The target is a DsrE family protein from Archaea.

Target sequence: MCGKLLVVILSGDDQYKVQWGLRLALNSYRHPYGEKLVDDVKVLLFGLGCSIVNPKMPYYEKFKERINALTDASVEVATCVSIVKQINLEEESKVLGIKLVHASVYTSQCVSEGYTIMTF

Starting binder sequence: NKFEKLDILDQMMIMQDVADYVMLKIKGMSEREKNFLAEQVLAMIEQGKRPMIEFGVDIVAKYKPELSREEVRKLILDALAELKARGEKLRNN

Co-folded model of the target and the binder:
């Protein structure tokens, strides 16, 4: 039996938390080091984490490429639809392949499906 | 500039990505991911930074116990050279 992981990116103003969290999500799924113990990983951008898709962010290129690596590996990346609409990043999220969701519903669904939640 | 000055934490992350590349080499990284890593490796080298080779070696050696440390170091150095060359190619088209 393999685990399920939801990585929530909250600290959009901390480039290292963002990048390490996204990196951890990807490698939990593709497990380059050792045995596969997690076979489903999802990522949710929430709070300030929703802003990492803003091209004006000082580390945007790094964030974009971390997200691209996730979507290239078929790891689902979602963001809070209410927040991205309010900060006008809906299209920036969509062009990166990010799914727009209602965060409270999304996280509740993950909990009900047995996901372990980690926040960054 | 796409890659601002790279501090020690940036270098640690790059070398962890290089170790990932060594572990996944035949498959597991997309061409976009490899291109981005190559650009970062090239930027690190061009900024006069010595890659944290032993950090990368420590990571890989733990998970390839059949290889000597010298063999693992060769894998890391070969990966850095390959990624540097890839980054140079991307810059030139």
């Amino acid at each position: 039996m393999c685990g399920k992981l939801l990585v929530v990116i909250l600290s959009g103003d901390d480039q290292y938390k963002v990048q390490w969290g996204l990196r951890l999500a990807l490698n939990s799924y593709r497990h380059p080091y050792g045995e596969k113990l997690v076979d489903d990983v999802k990522v949710l951008l929430f709070g300030l984490g929703c802003s990492i898709v803003n091209p004006k962010m000082p580390y945007y290129e790094k964030f974009k490429e971390r997200i691209n690596a996730l979507t290239d590996a078929s790891v689902e990346v979602a963001t809070c639809v209410s927040i991205v609409k309010q900060i006008n990043l809906e299209e920036e999220s969509k062009v990166l392949g990010i799914k727009l969701v209602h965060a409270s519903v999304y996280t509740s669904q993950c909990v009900s499906e047995g996901y372990t939640i980690m926040t960054f | 500039n796409k890659f601002e000055k790279l501090d020690i934490l940036d270098q640690m992350m790059i070398m962890q990505d290089v170790a990932d590349y060594v572990m996944l080499k035949i498959k597991g990284m997309s061409e976009r991911e490899k291109n981005f890593l190559a650009e970062q490796v090239l930027a690190m080298i061009e900024q006069g930074k010595r890659p944290m080779i032993e950090f990368g070696v420590d990571i890989v050696a733990k998970y390839k116990p059949e290889l000597s440390r010298e063999e693992v170091r060769k894998l890391i150095l070969d990966a850095l050279a390959e990624l540097k060359a890839r980054g140079e190619k991307l810059r030139n088209n």

All structures and binding changes here are computed, not measured, and come from how a structure prediction model rates each variant's interface.

## Trial 1

The starting binder, which is the first baseline, receives Asp20Phe and Tyr63Met, and computed binding goes down sharply. Asp20, in helix 1, forms a salt bridge with target Arg23 and hydrogen bonds with target Asn27 and Tyr33, while Tyr63, in helix 3, rests on target Tyr33 and Gly34. Phenylalanine cannot supply those polar side-chain bonds and methionine has no ring, so either could be responsible. The variant has no reliable predicted placement.

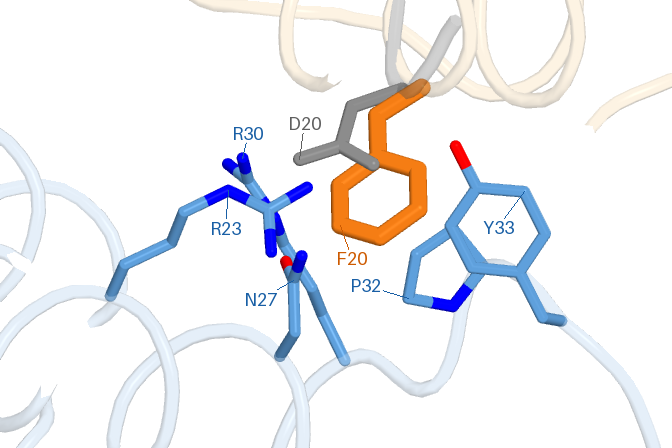
Asp20Phe laid onto the baseline's pose near target Arg23, Asn27 and Tyr33, with the old side chain gray, the new one orange and the target's residues blue. The close-ups each come from a single predicted structure, whose polar contacts are dashed; the text goes by what most predictions agree on, which may be fewer bonds.

## Trial 2

With Leu6Arg and Asp10Tyr, computed binding goes down. Loop residue Leu6 only grazes target Lys62, whereas arginine pairs with target Asp14 and contacts target Tyr16. In helix 1, Tyr10 still touches target Tyr16 and Lys62 but lacks the aspartate's salt bridge to that lysine. Binder Asp7 also loses its hydrogen bond to target Tyr16. The new contacts apparently do not repay the losses.

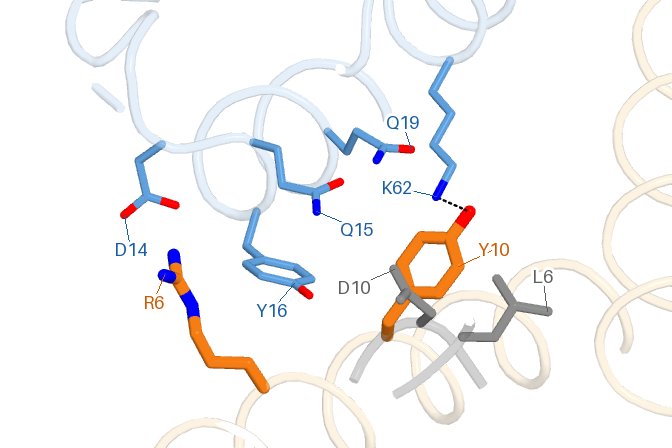
Asp10Tyr and Leu6Arg with target Asp14, Tyr16 and Lys62.

## Trial 3

Met13Phe and Ile59Val send computed binding far down, and the model cannot settle on a pose. Met13, in helix 1, lies against target Gln19, Trp20 and Arg66, a site that may suit a flexible chain better than a rigid ring. Ile59, in helix 3, touches target Tyr33, which the shorter valine may reach less well.

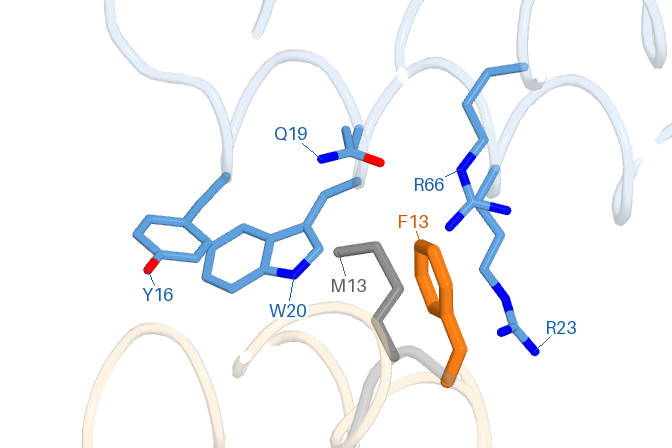
Met13Phe with target Gln19, Trp20 and Arg66.

## Trial 4

Glu4Arg and Glu33Arg leave computed binding about level, so the baseline stays. Loop position 4 has no lasting target contact either way. In helix 2, Arg33 gives up the glutamate's salt bridge to target Arg30 but still lies against target Ala69. That bridge therefore seems dispensable here, though new contacts, such as binder Phe3 on target Lys62, may compensate.

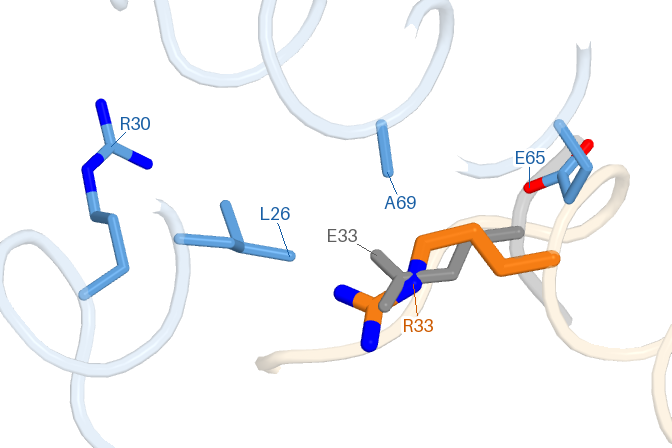
Glu33Arg with target Arg30 and Ala69.

## Trial 5

Leu24Lys with Ser30Ala brings a large drop in computed binding, and the docking becomes uncertain. Leu24, in helix 1, sits against target Arg30 and Pro32, so lysine would put a positive charge beside an arginine. Alanine lacks the hydroxyl with which loop residue Ser30 can hydrogen-bond to target Asp72. Either change could explain the drop.

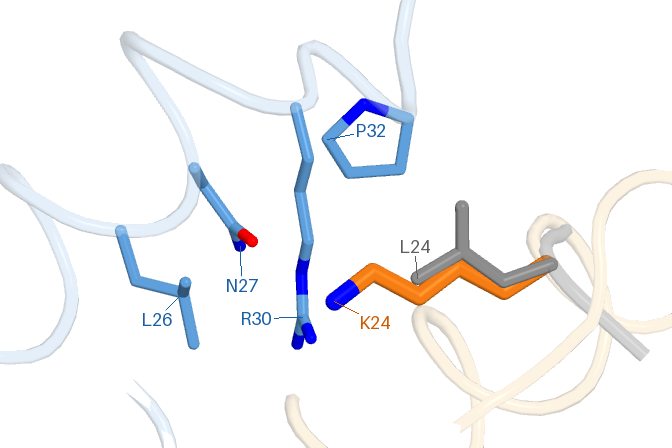
Leu24Lys laid onto the baseline's pose near target Arg30 and Pro32.

## Trial 6

For Met13Ile and Leu24Met, computed binding goes down steeply, with no dependable pose. Both mutations keep hydrophobic character, which suggests that shape matters. Isoleucine branches near the backbone and may fit poorly against target Gln19 and Trp20, while methionine may not reproduce leucine's fit on target Pro32.

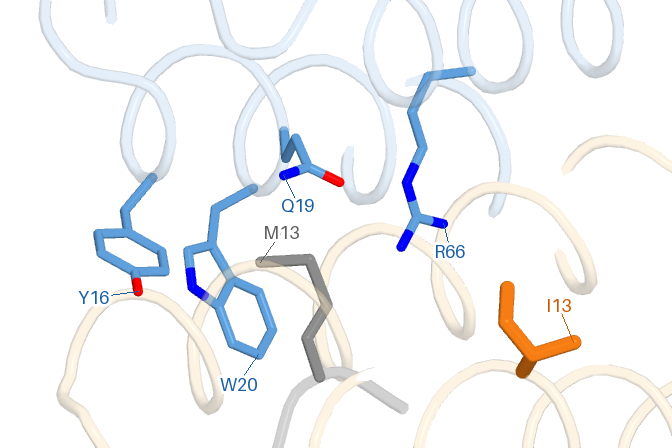
Met13Ile laid onto the baseline's pose near target Gln19, Trp20 and Arg66.

## Trial 7

After Glu33Ala and Ile59Ala, computed binding falls a long way, and the binder has no clear placement. Alanine would shorten the reach to target Arg30 and Ala69 at one site and to target Tyr33 at the other. Since arginine is tolerated at binder position 33 in trial 4, lost packing is a likelier cause than lost charge alone.

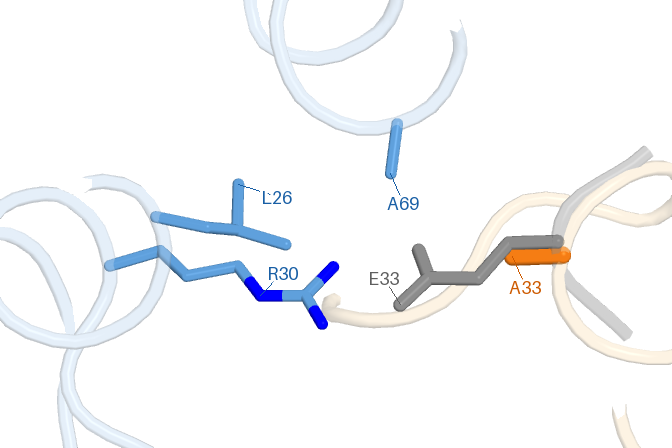
Glu33Ala with target Leu26, Arg30 and Ala69.

## Trial 8

Glu4Ser and Ala19Ile lower computed binding. Binder position 4 remains free of stable target contacts. In helix 1, Ala19 makes a backbone hydrogen bond to target Tyr33, and isoleucine replaces this with side-chain packing. Binder Asp20 loses its own backbone bond and packing with that tyrosine, so the added bulk may displace the ring.

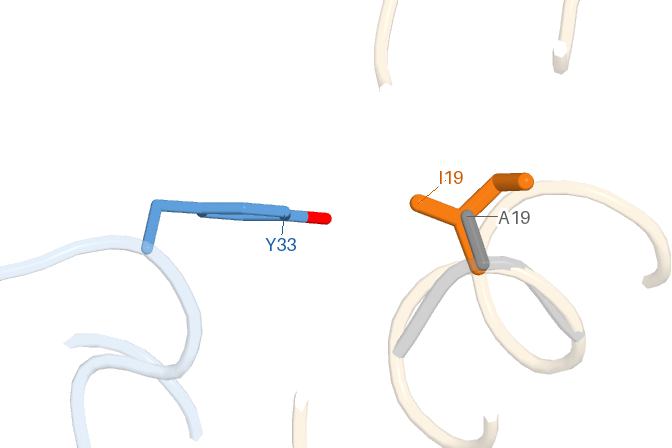
Ala19Ile with target Tyr33.

## Trial 9

Computed binding goes down heavily with Asp10Glu and Tyr63Gln, and no trustworthy pose emerges. Glutamate keeps the charge, but its extra length may misalign the bonds to target Tyr16 and Lys62. Glutamine removes the ring that covers target Tyr33 and Gly34. Their effects cannot be separated.

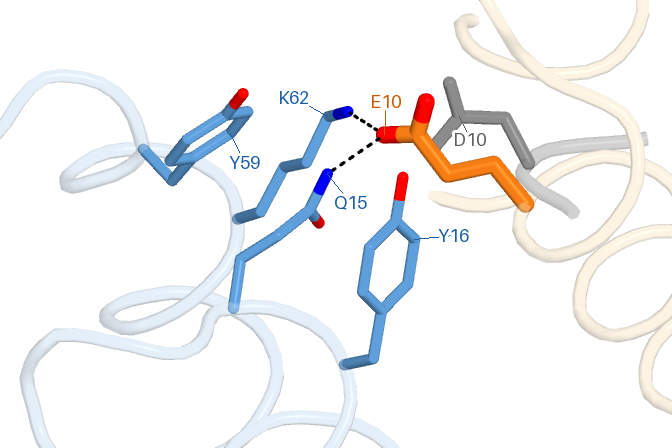
Asp10Glu with target Gln15, Tyr16 and Lys62.

## Trial 10

The binder mutations Lys62Ala and Tyr63Arg cut computed binding severely, leaving the pose unresolved. Binder Lys62, in helix 3, has no regular contact with the target, so suspicion falls on Tyr63. As in trials 1 and 9, its ring is lost from target Tyr33 and Gly34, though always alongside a second mutation.

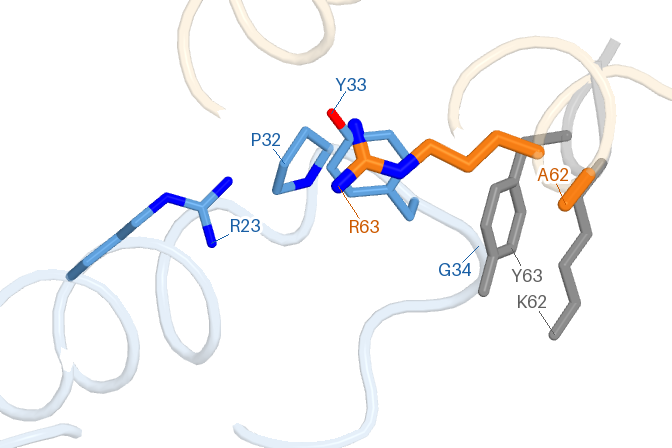
Tyr63Arg and Lys62Ala laid onto the baseline's pose near target Pro32, Tyr33 and Gly34.

## Trial 11

With Leu9Phe and Ala19Ile, computed binding declines. Phe9, in helix 1, leans on target Tyr16 as leucine does, gaining no new partner. Ile19 again trades a backbone hydrogen bond for packing on target Tyr33, and binder Asp20 loses the same contacts as in trial 8. The repetition points toward crowding at position 19.

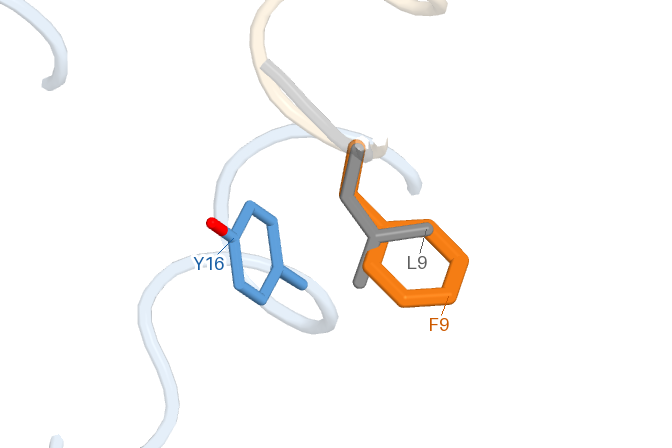
Leu9Phe with target Tyr16.

## Trial 12

Ile8Glu and Glu39Arg make computed binding go up, and both enter the baseline. Neither position, in helices 1 and 2 respectively, holds a steady target contact before or after. Elsewhere, binder Leu9 gains target Trp20 and binder Leu6 engages target Tyr16, while binder Asp7, Asp10 and Gln16 each lose a polar bond. The contacts offer no clear explanation for the gain.

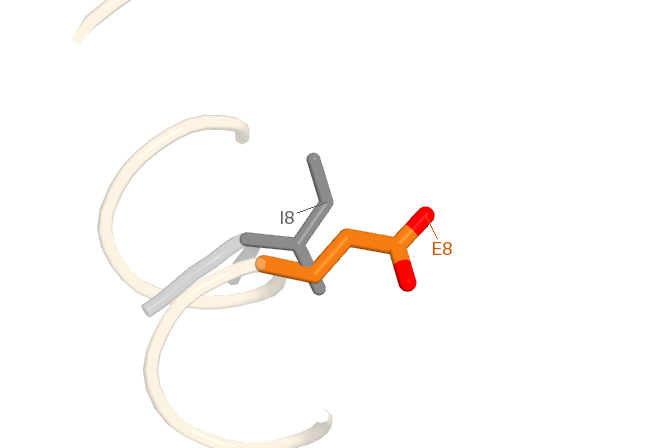
Ile8Glu, with no target residue close enough to draw.

## Trial 13

Computed binding rises with Met12Ile and Ile76Val, and both are carried forward. Ile12, in helix 1, brushes target Trp20, where methionine has no lasting contact, and position 76 in helix 4 stays out of the interface. The polar bonds lost in trial 12 return: binder Asp7 to target Tyr16, binder Asp10 to target Lys62, and binder Gln16 to target Arg23. Binder Leu6 lets go of target Tyr16. A subtle reseating of helix 1 may be the reason.

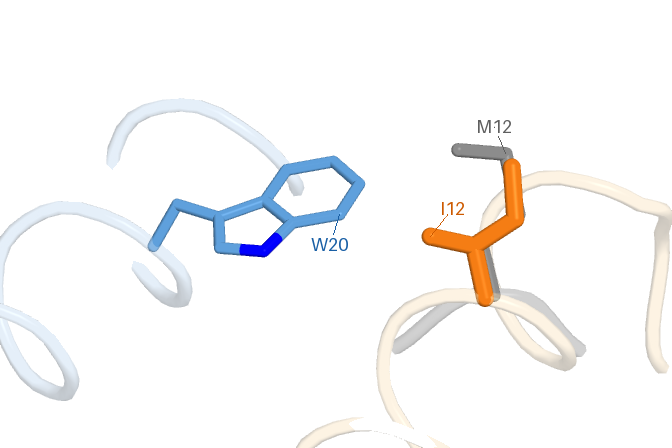
Met12Ile with target Trp20.

## Trial 14

Leu9His and Arg32Leu drive computed binding down substantially. His9 keeps target Tyr16 but loses leucine's contact with target Trp20. In helix 2, Arg32 lies on target Asn68 and forms a salt bridge with target Asp72, whereas leucine merely skims the surface. Binder Gln16 also loses its hydrogen bond to target Trp20. Two separate patches probably loosen together.

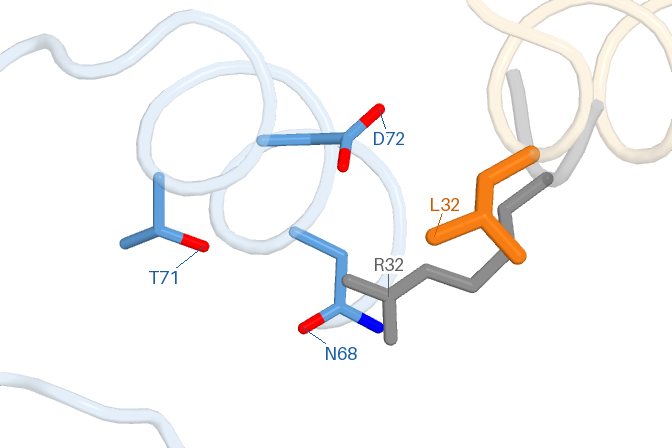
Arg32Leu with target Asn68, Thr71 and Asp72.

## Trial 15

With Ile26Gly and Gly56Ala, computed binding goes up, and the variant becomes the baseline. Neither site makes a persistent target contact. Binder Tyr63 regains target Gly34, lost in trial 13, while binder Asp10 releases target Tyr16. The effect may be indirect, since glycine gives the loop at position 26 more freedom and alanine should steady helix 3.

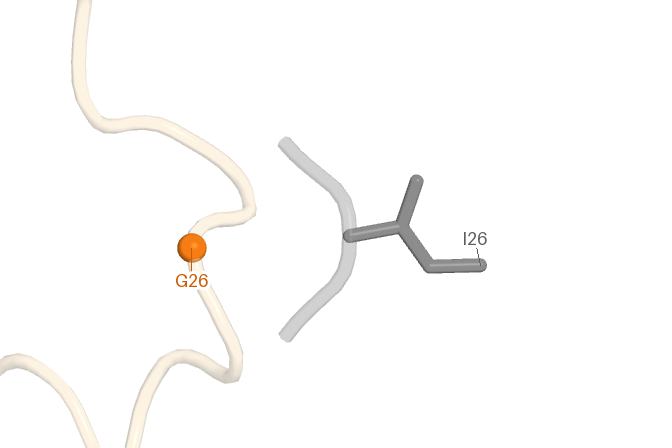
Ile26Gly with the old binder laid onto the new pose and no target residue close enough to draw.

## Trial 16

Arg32Gln and Glu33Asn produce a steep fall in computed binding, with no convincing pose. These neutral amides cannot form the helix 2 salt bridges to target Asp72 and Arg30, and the short asparagine may also miss target Ala69. Together with trial 14, this suggests that Arg32 matters, though it is never mutated alone.

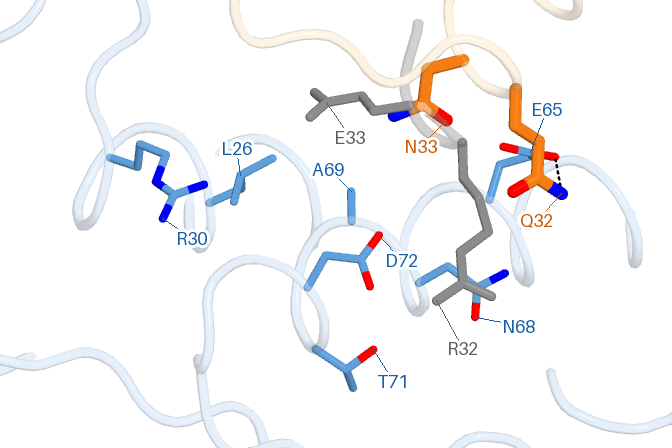
Arg32Gln and Glu33Asn with target Arg30, Asn68, Ala69 and Asp72.

## Trial 17

On Asp10Gln and Arg39Ala, computed binding goes down greatly. Gln10 makes only glancing contacts in place of the salt bridge to target Lys62. In this baseline Arg39 pairs with target Glu65, and alanine removes that bridge too. Binder Phe3, Asp7 and Leu9 also lose contacts, suggesting that the two charge pairs help seat the binder's N-terminal end.

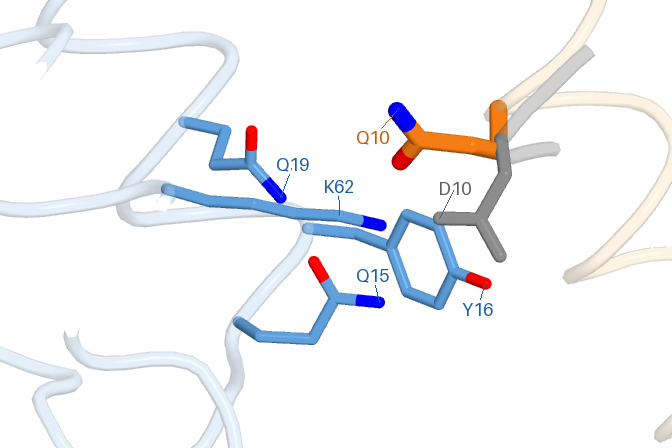
Asp10Gln with target Gln15, Tyr16, Gln19 and Lys62.

## Trial 18

Met13Trp with Glu33Ala lowers computed binding drastically, and the placement is again uncertain. Tryptophan is probably too bulky for methionine's spot against target Gln19 and Trp20. Alanine, as in trial 7, takes away the long side chain that reaches target Arg30 and Ala69.

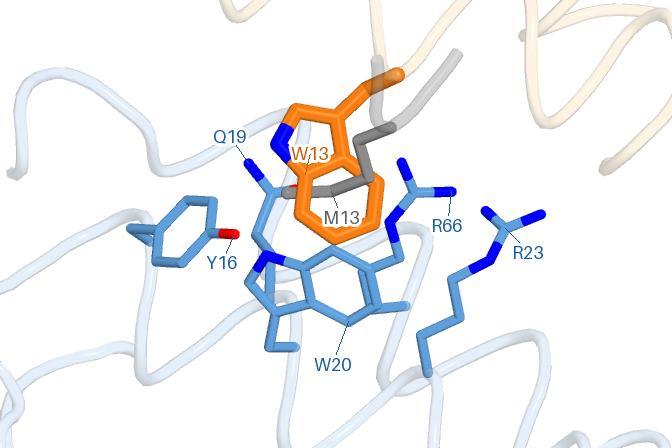
Met13Trp with target Gln19, Trp20 and Arg23.

## The final design

The best design is the baseline from trial 15, carrying Ile8Glu, Met12Ile, Ile26Gly, Glu39Arg, Gly56Ala and Ile76Val. Its computed binding is far above that of the start, and its interface is predicted with confidence.

Final binder sequence: NKFEKLDELDQIMIMQDVADYVMLKGKGMSEREKNFLARQVLAMIEQGKRPMIEFAVDIVAKYKPELSREEVRKLVLDALAELKARGEKLRNN

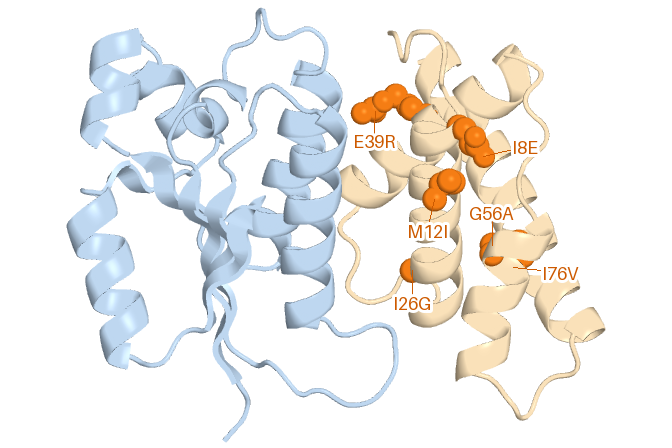
The final complex, with the target pale blue, the binder pale orange and the side chains that differ from the start as orange spheres.

## What the target wants

The predictions favor keeping the central contacts and adjusting the positions around them, as every retained mutation falls at a site with no stable target contact beforehand. All mutations come in pairs, so individual preferences are inferences.

Helix 1 carries much of the modelled interface. It favors Leu9 against target Tyr16 and Trp20, a flexible Met13 against target Gln19 and Trp20, and Leu24 against target Arg30 and Pro32. Binder Asp10, Asp17 and Asp20 answer the positive charges of target Lys62, Arg23 and Arg66. Around target Tyr33, the preferred binder residues are a small Ala19, the hydrogen-bonding Asp20, a hydrophobic Ile59 and an aromatic Tyr63.

Binder Ser30 and Arg32 hold target Asp72, and binder Arg39 pairs with target Glu65. Binder position 33 appears to need a long side chain, with either charge tolerated.

The predictions disfavor rings or branching at binder position 13, bulk at 19, short side chains at 33 and 59, and replacing Asp10, Leu24, Arg32 or Tyr63.